The target is a carrier domain-containing protein from Streptomyces, possibly just one domain of it: MPATESPVTAVPTTLERVAETILFVVEDTDSPIVPEAALGDLGIDSMSVVEILVQVEKRFGFQLQDAEVTGITTVQDILDAILRRQ

The starting binder is a nanobody: EVQLLESGGGEVQPGGSLRLSCAASGFKVRNYFMSWYRQAPGKQREWVSTIGIVGRTFYAESVKGRFTISRDNAKNTLYLQMSSLRAEDTAVYYCAKASYSDGPLISDEENYGYWGQGTLVTVKP

Modelled complex:
């Protein structure tokens, strides 16, 4: 039986899961969600940031430390917090 | 209520081009993985192309270089630009919206909970 490669073997990346979480809360952003984007530059207000982080905790199954919350200003900061729990 | 409505299908000569549209309502296309599938008569439905939340695009090997998936977030519309069409591209084309999922491969039908009614593309012999 010949080996058959799937046309797509990709799964959602962590960035895509974080972007999905952000968009669940805010429905739109001012610019594309990329790792280096500051949450403020995406047009995300401080109340929405709090809700996004709550959703990240829920969906990825961990709790952010207070010091981590204070330090989160970019999409990459959220990604790094998730990576630290792997 | 989630709704997806495909349009733009029709008859075309081999080597021709068509652009399919999928007008979405009840959700924002930007927020989900969105896919095109197609089903030729008597065959299983097959995955064609996907566009992801952050703009990653994926194509079945049989359409790479000929088809381009895109979206217009302001119009809440997904597109499939088809060029260099061949007889084997004759099918009903469906657009599909993913559910939120941690689950399987982006191309797996199981990820797609909502489907349009389809638009027929016929490539003449």
């Amino acid at each position: 039986m010949p080996a058959t490669e799937s046309p797509v073997t990709a799964v959602p990346t962590t960035l895509e899961r974080v972007a999905e979480t952000i968009l669940f809360v805010v429905e739109d952003t001012d610019s594309p969600i990329v790792p280096e984007a500051a949450l403020g530059d995406l047009g995300i207000d401080s109340m929405s940031v709090v809700e996004i982080l709550v959703q990240v905790e829920k969906r990825f199954g961990f709790q952010l430390q207070d010091a981590e919350v204070t330090g989160i200003t970019t999409v990459q900061d959220i990604l790094d917090a998730i990576l630290r729990r792997q | 209520e989630v709704q997806l409505l495909e349009s733009g299908g029709g008859e075309v000569q081999p080597g021709g081009s068509l652009r399919l549209s999928c007008a979405a309502s009840g959700f924002k296309v930007r927020n989900y993985f969105m896919s095109w599938y197609r089903q030729a008569p008597g065959k299983q439905r097959e995955w064609v192309s996907t566009i992801g939340i952050v703009g990653r695009t994926f194509y079945a090997e049989s359409v790479k270089g000929r088809f381009t998936i895109s979206r217009d977030n302001a119009k809440n519309t997904l597109y499939l630009q088809m060029s260099s069409l061949r007889a084997e591209d004759t099918a009903v084309y469906y657009c599909a919206k993913a559910s939120y999922s941690d689950g399987p491969l982006i191309s797996d039908e199981e990820n797609y909970g909502y489907w349009g009614q389809g638009t027929l593309v016929t490539v003449k012999p």

The site spans the target's N-terminal loop, a helix bearing Glu16, Glu20 and Leu23, and an acidic loop around Asp28. The nanobody sets CDR2 against the helix, CDR1 toward the acidic loop and part of CDR3 along the N-terminal stretch. Numbering is sequential along each chain and follows no antibody scheme. All structures and rankings here are computed, with no binding measurements behind them. Each candidate is made from the best design so far, the baseline.

The first candidate carries F58M in CDR2, where Phe58 rests on the target's Ala10. It ranks better and becomes the baseline. Met58 only grazes Ala10, so the contacts do not explain the gain.

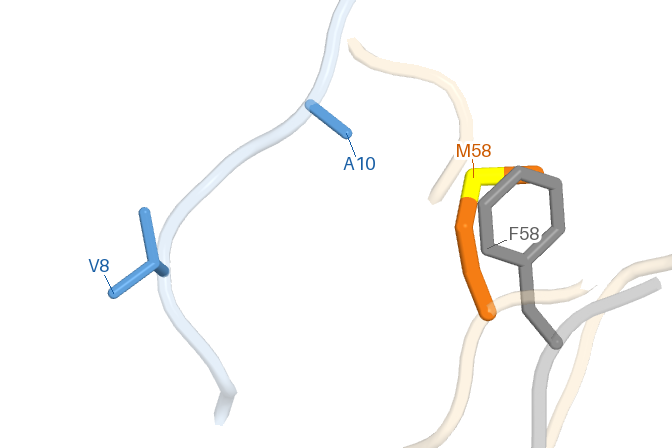
F58M beside target Val8 and Ala10, with the old side chain gray, the new one orange and target residues blue. Dashes in these pictures mark polar contacts in a single prediction; the text goes by what most predictions agree on, which may be fewer bonds.

Next come R30K and N31H in CDR1. Arg30 forms a salt bridge with target Asp28 and a hydrogen bond to the Thr29 backbone, while Asn31 lies on Leu23 and bonds to the Glu27 backbone. The pair ranks worse. Those contacts all survive, and His31 also meets Asp28, leaving no obvious cause.

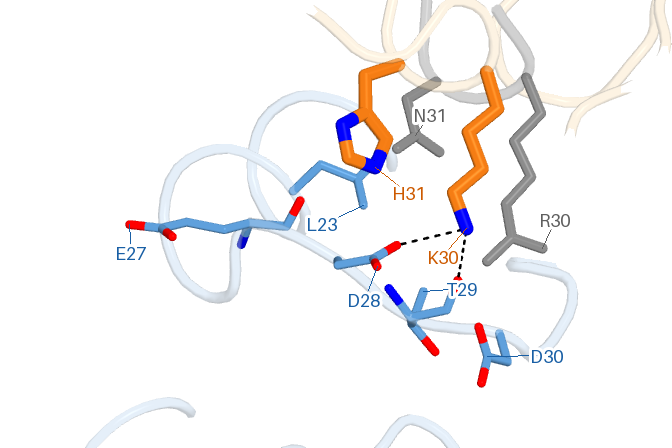
R30K and N31H with target Leu23, Glu27, Asp28 and Thr29.

N31Y replaces the same asparagine, alongside Y59V at a position with no steady target contact. The calculation disfavors this candidate. Tyr31 keeps Leu23 and trades the Glu27 bond for bonds to Asp28 and Thr29, and Val59 brushes Pro7. The new bonds may not repay what either substitution disturbs.

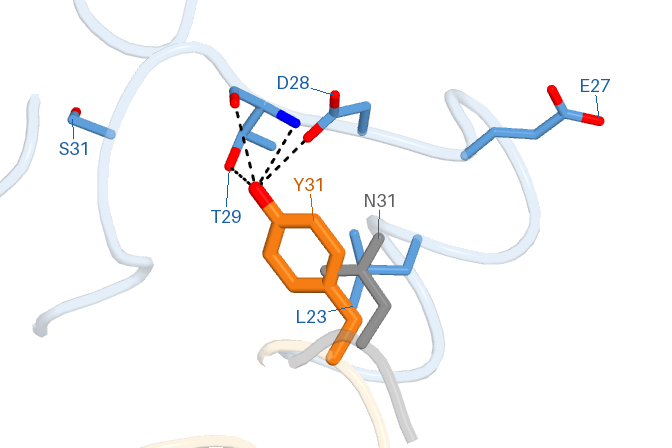
N31Y with target Leu23, Glu27, Asp28 and Thr29.

L105Y changes a CDR3 leucine that sits against target Thr9. The ranking is essentially unchanged, and the baseline stays. Tyr105 reaches Val11 as well as Thr9, apparently to little benefit.

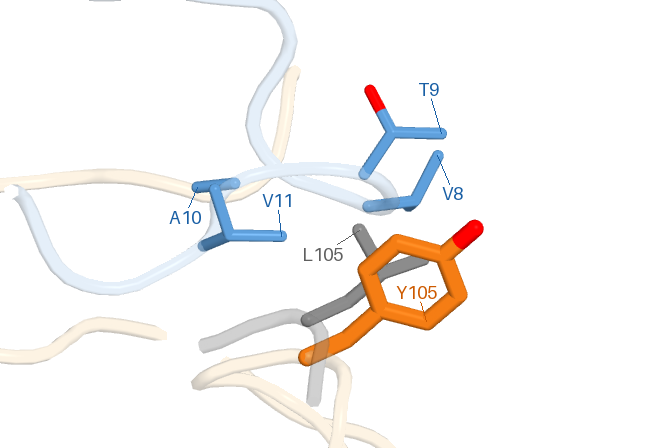
L105Y along target Val8 to Val11.

R30K, M58H and L105P together alter the residues facing the target's Asp28, Ala10 and Thr9, respectively. This candidate ranks far worse, and no reliable complex is predicted. Proline could distort CDR3, or histidine could suit the nonpolar patch poorly, but the effects cannot be separated.

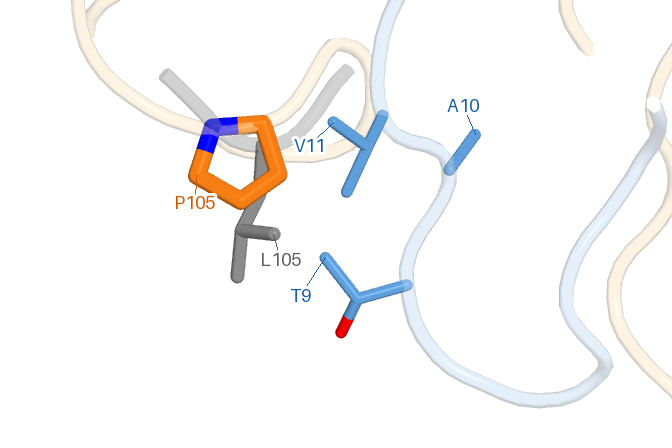
L105P near target Thr9, Ala10 and Val11.

Another candidate combines K28R, I53P and I106R. The binder's Lys28 pairs with target Asp28, Ile53 leans on Glu20, and Ile106 covers Ala10 to Pro12, bonding backbone to backbone with Ala10. The result ranks worse. In a shifted pose, Arg28 bridges to both Glu27 and Asp28, but Pro53 hardly reaches the helix, Arg106 moves to Ser6, and Leu105 leaves Thr9. The lost packing probably outweighs the added charge pairing.

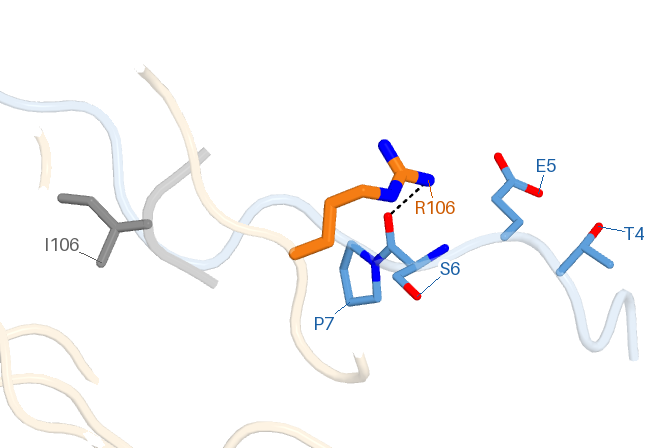
I106R near target Thr4 to Pro7, with the old binder laid onto the new pose.

V29I, at a residue with no steady contact, is paired with R30K at the salt bridge to target Asp28. They rank about level with the baseline and are not kept. Ile29 stays off the target, Lys30 holds the bridge without the Thr29 bond, and the binder's Tyr100 picks up target Arg59. Lysine seems an adequate substitute here.

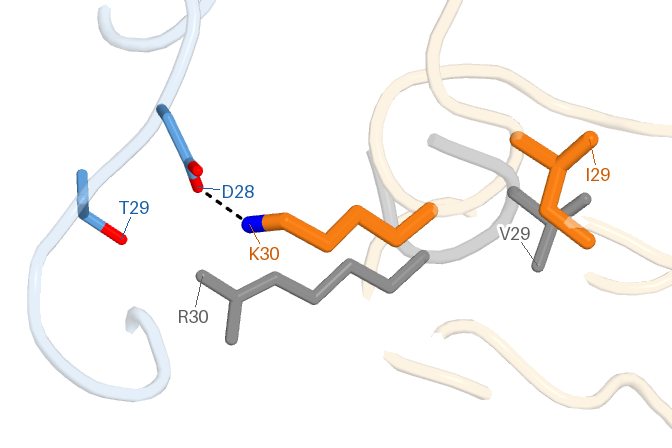
V29I and R30K with target Asp28 and Thr29.

R30Q removes the charge facing Asp28, while G52I adds a side chain where glycine just meets target Glu16. The calculation strongly disfavors the pair and finds no dependable pose. Either the missing salt bridge or crowding at the helix could be responsible.

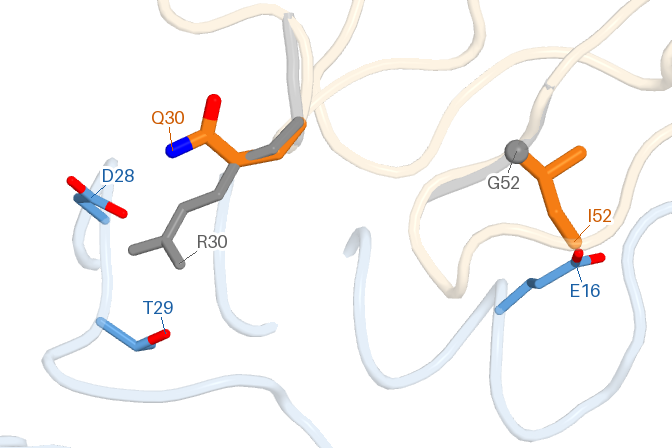
R30Q and G52I laid onto the earlier pose, near target Glu16, Asp28 and Thr29.

N31I and Y100K replace the asparagine on target Leu23 and Glu27 and a tyrosine that skims Glu20. The candidate ranks worse. Ile31 retains Leu23 but loses the hydrogen bond, and Lys100 finds no steady partner, although Arg30 gains a bond to the target's Ser31 backbone. The polar group of Asn31 may matter.

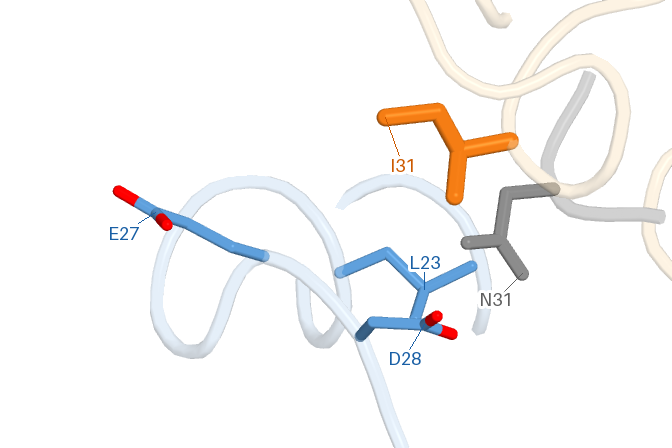
N31I beside target Leu23, Glu27 and Asp28.

N31Y returns at the Leu23 contact, now with R56T. Arg56 in CDR2 forms a salt bridge with target Glu16 and bonds to the Val11 backbone. This ranks far worse, with no convincing placement of the nanobody. Since Tyr31 allowed a pose earlier, suspicion falls on threonine, which is short and uncharged.

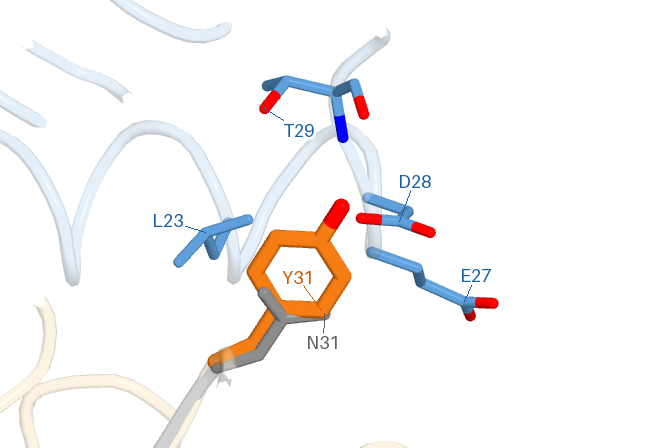
N31Y laid onto the earlier pose, near target Leu23 and Glu27 to Thr29.

G52V alone changes the glycine that lightly touches target Glu16. It is strongly disfavored, and the complex cannot be modelled with confidence. There is probably no room for a branched side chain, or CDR2 needs glycine's backbone freedom. Either would also account for the isoleucine result.

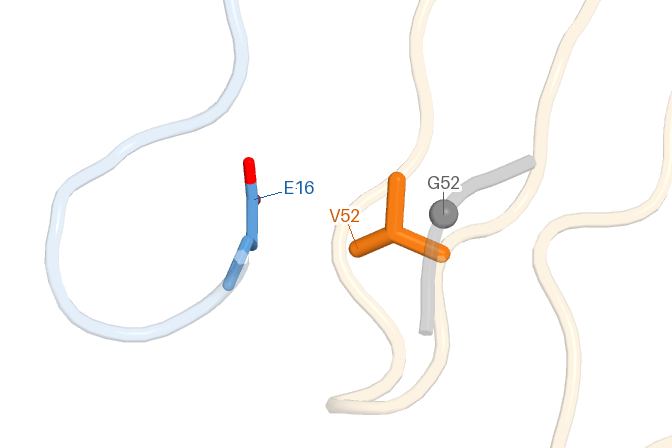
G52V next to target Glu16.

I53L, R56I and L105I alter the binder's contacts with Glu20, with Glu16 and Val11, and with Thr9. The combination ranks far worse and yields no trustworthy pose. Two of these are mild isomer swaps, making the loss of arginine the likeliest cause.

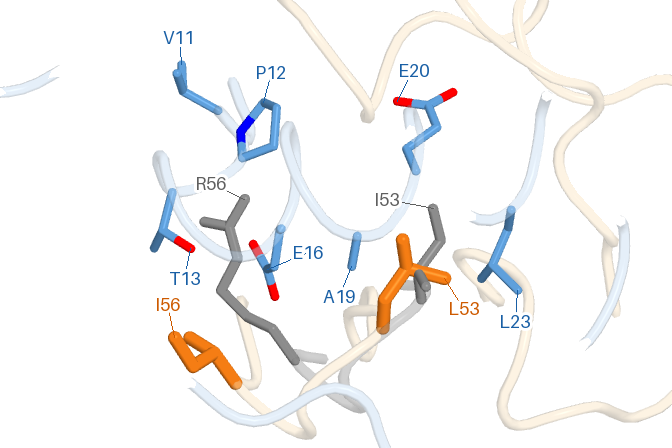
I53L and R56I with target Val11, Glu16, Ala19, Glu20 and Leu23.

V54I, R56W and Y59L all lie in CDR2. Val54 nestles against target Leu15 and Glu16, Arg56 holds Glu16 and Val11, and Tyr59 has no steady partner. The calculation heavily disfavors them, leaving the pose uncertain. Tryptophan cannot replace the salt bridge, though extra bulk at position 54 may contribute too.

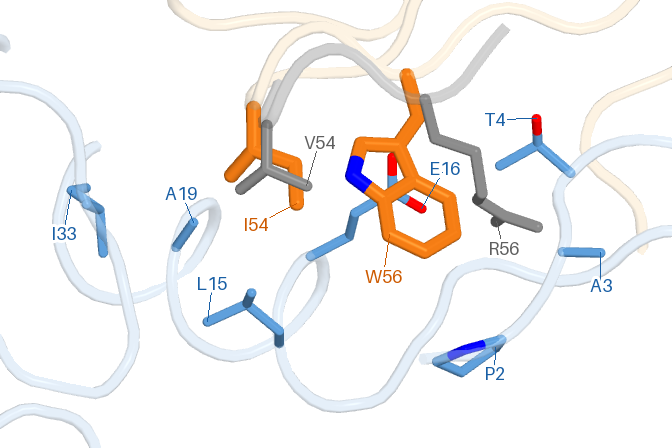
V54I and R56W with target Pro2 to Thr4, Leu15 and Glu16.

R30H replaces the arginine on target Asp28 and Thr29, and G103F replaces a CDR3 glycine that grazes Val11. This candidate ranks better and is carried forward. The pose shifts: His30 keeps the Thr29 backbone bond and lies against Ser31 and Pro32, while Phe103 settles on Ala10, Pro12 and Glu16, its backbone bonding to Glu20. The binder's Asn31 gains Asp28 and Thr29, its Phe33 leaves Pro12 and Glu16, and the Ile106 backbone bond moves from Ala10 to Val8. Burying the new phenyl ring plausibly helps, but neither mutation is tested alone.

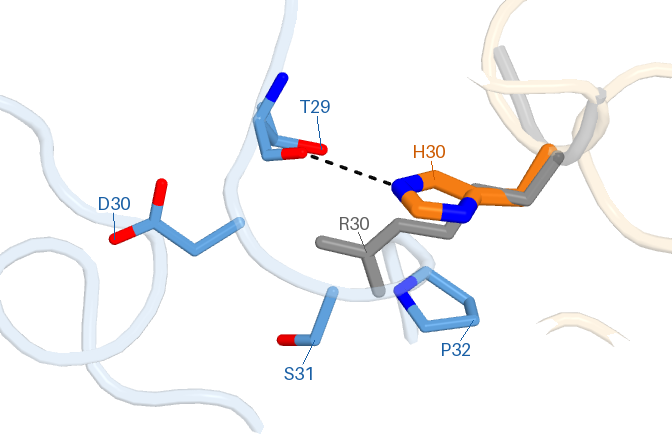
R30H near target Thr29 to Pro32, with the old binder laid onto the new pose.

H30K and V54K put lysines in place of the histidine on target Ser31 and Pro32 and the valine on Leu15 and Glu16. They rank far worse, and no credible pose emerges. Lys30 was tolerated in the earlier pose, so a long, charged side chain pressed against Leu15 is the more likely problem.

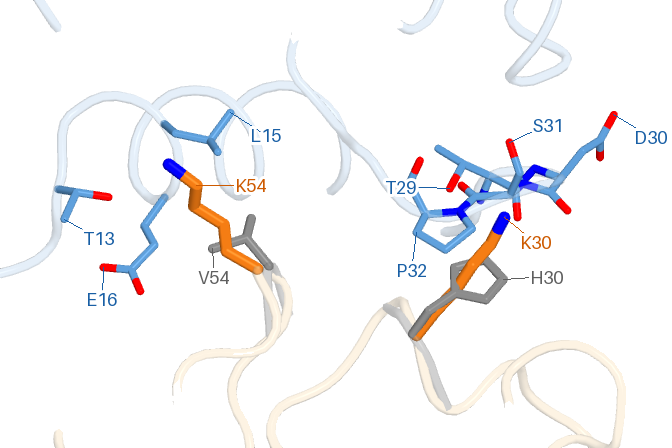
H30K and V54K laid onto the earlier pose, near target Leu15, Glu16 and Thr29 to Pro32.

M58F, I106Y and S107P face the target's N-terminal loop. Met58 brushes Ala10, while Ile106 and Ser107 both lie on Val8 and bond to its backbone. The calculation favors this set, which becomes the baseline. Phe58 covers Pro7 and Ala10, Tyr106 lightly touches both, and Pro107 rests on Ser6 and Pro7. Ring packing around Pro7 may compensate for the lost hydrogen bonds. Methionine ranked better earlier, so either the preference at position 58 depends on its neighbors or the other mutations supply the gain.

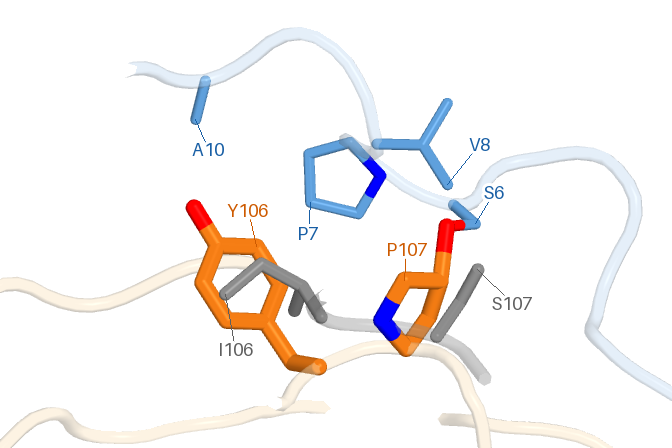
I106Y and S107P with target Ser6, Pro7, Val8 and Ala10.

R56N shortens the residue holding target Glu16 and Val11, and D102R reverses a charge that just reaches Glu20. The pair ranks far worse. Asn56 keeps only a hydrogen bond to Glu16, Arg102 lies against Glu20 without a salt bridge, and the binder's Ile53 loses Ala19 and Glu20. Losing Arg56 probably matters again, perhaps compounded by looser helix packing.

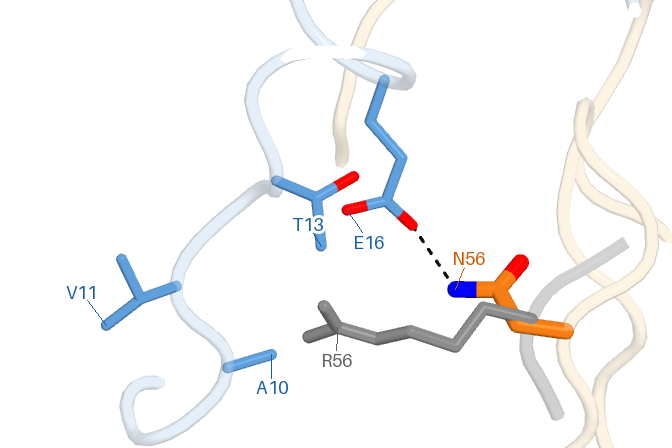
R56N with target Ala10, Val11, Thr13 and Glu16.

The best design carries R30H, G103F, I106Y and S107P, with position 58 back to phenylalanine, and ranks far better than the start: EVQLLESGGGEVQPGGSLRLSCAASGFKVHNYFMSWYRQAPGKQREWVSTIGIVGRTFYAESVKGRFTISRDNAKNTLYLQMSSLRAEDTAVYYCAKASYSDFPLYPDEENYGYWGQGTLVTVKP

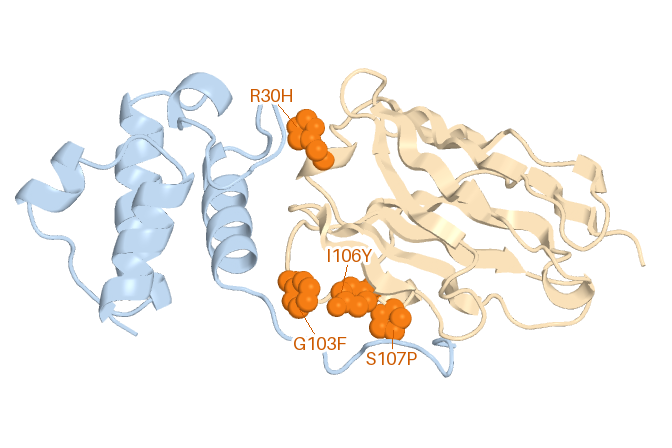
The whole final complex, with the target pale blue, the binder pale orange and side chains that differ from the start as orange spheres.

The predictions favor a binder anchored on the target's helix through CDR2. In the confidently modelled final interface, Arg56 links Glu16 to the Val11 backbone. Every candidate replacing it ranks far worse, although each carries other mutations too. Beside it, the calculation favors glycine at 52 and aliphatic side chains at 53 and 54, with Ile53 on Ala19, Glu20 and Leu23 and Val54 on Leu15 and Glu16.

On the target's N-terminal side, the favored design uses rings: Phe103 over Ala10 to Pro12, and Trp47, Phe58 and Pro107 around Pro7. At the acidic loop, His30 and Asn31 supply packing and hydrogen bonds to Thr29, and a salt bridge from position 30 appears dispensable. The predictions argue against branched residues at 52 and, less directly, against replacing Asn31. They also give no support to adding positive charge simply because the target is acidic, since the candidates with a new lysine or arginine at 54, 100, 102 or 106 are all disfavored.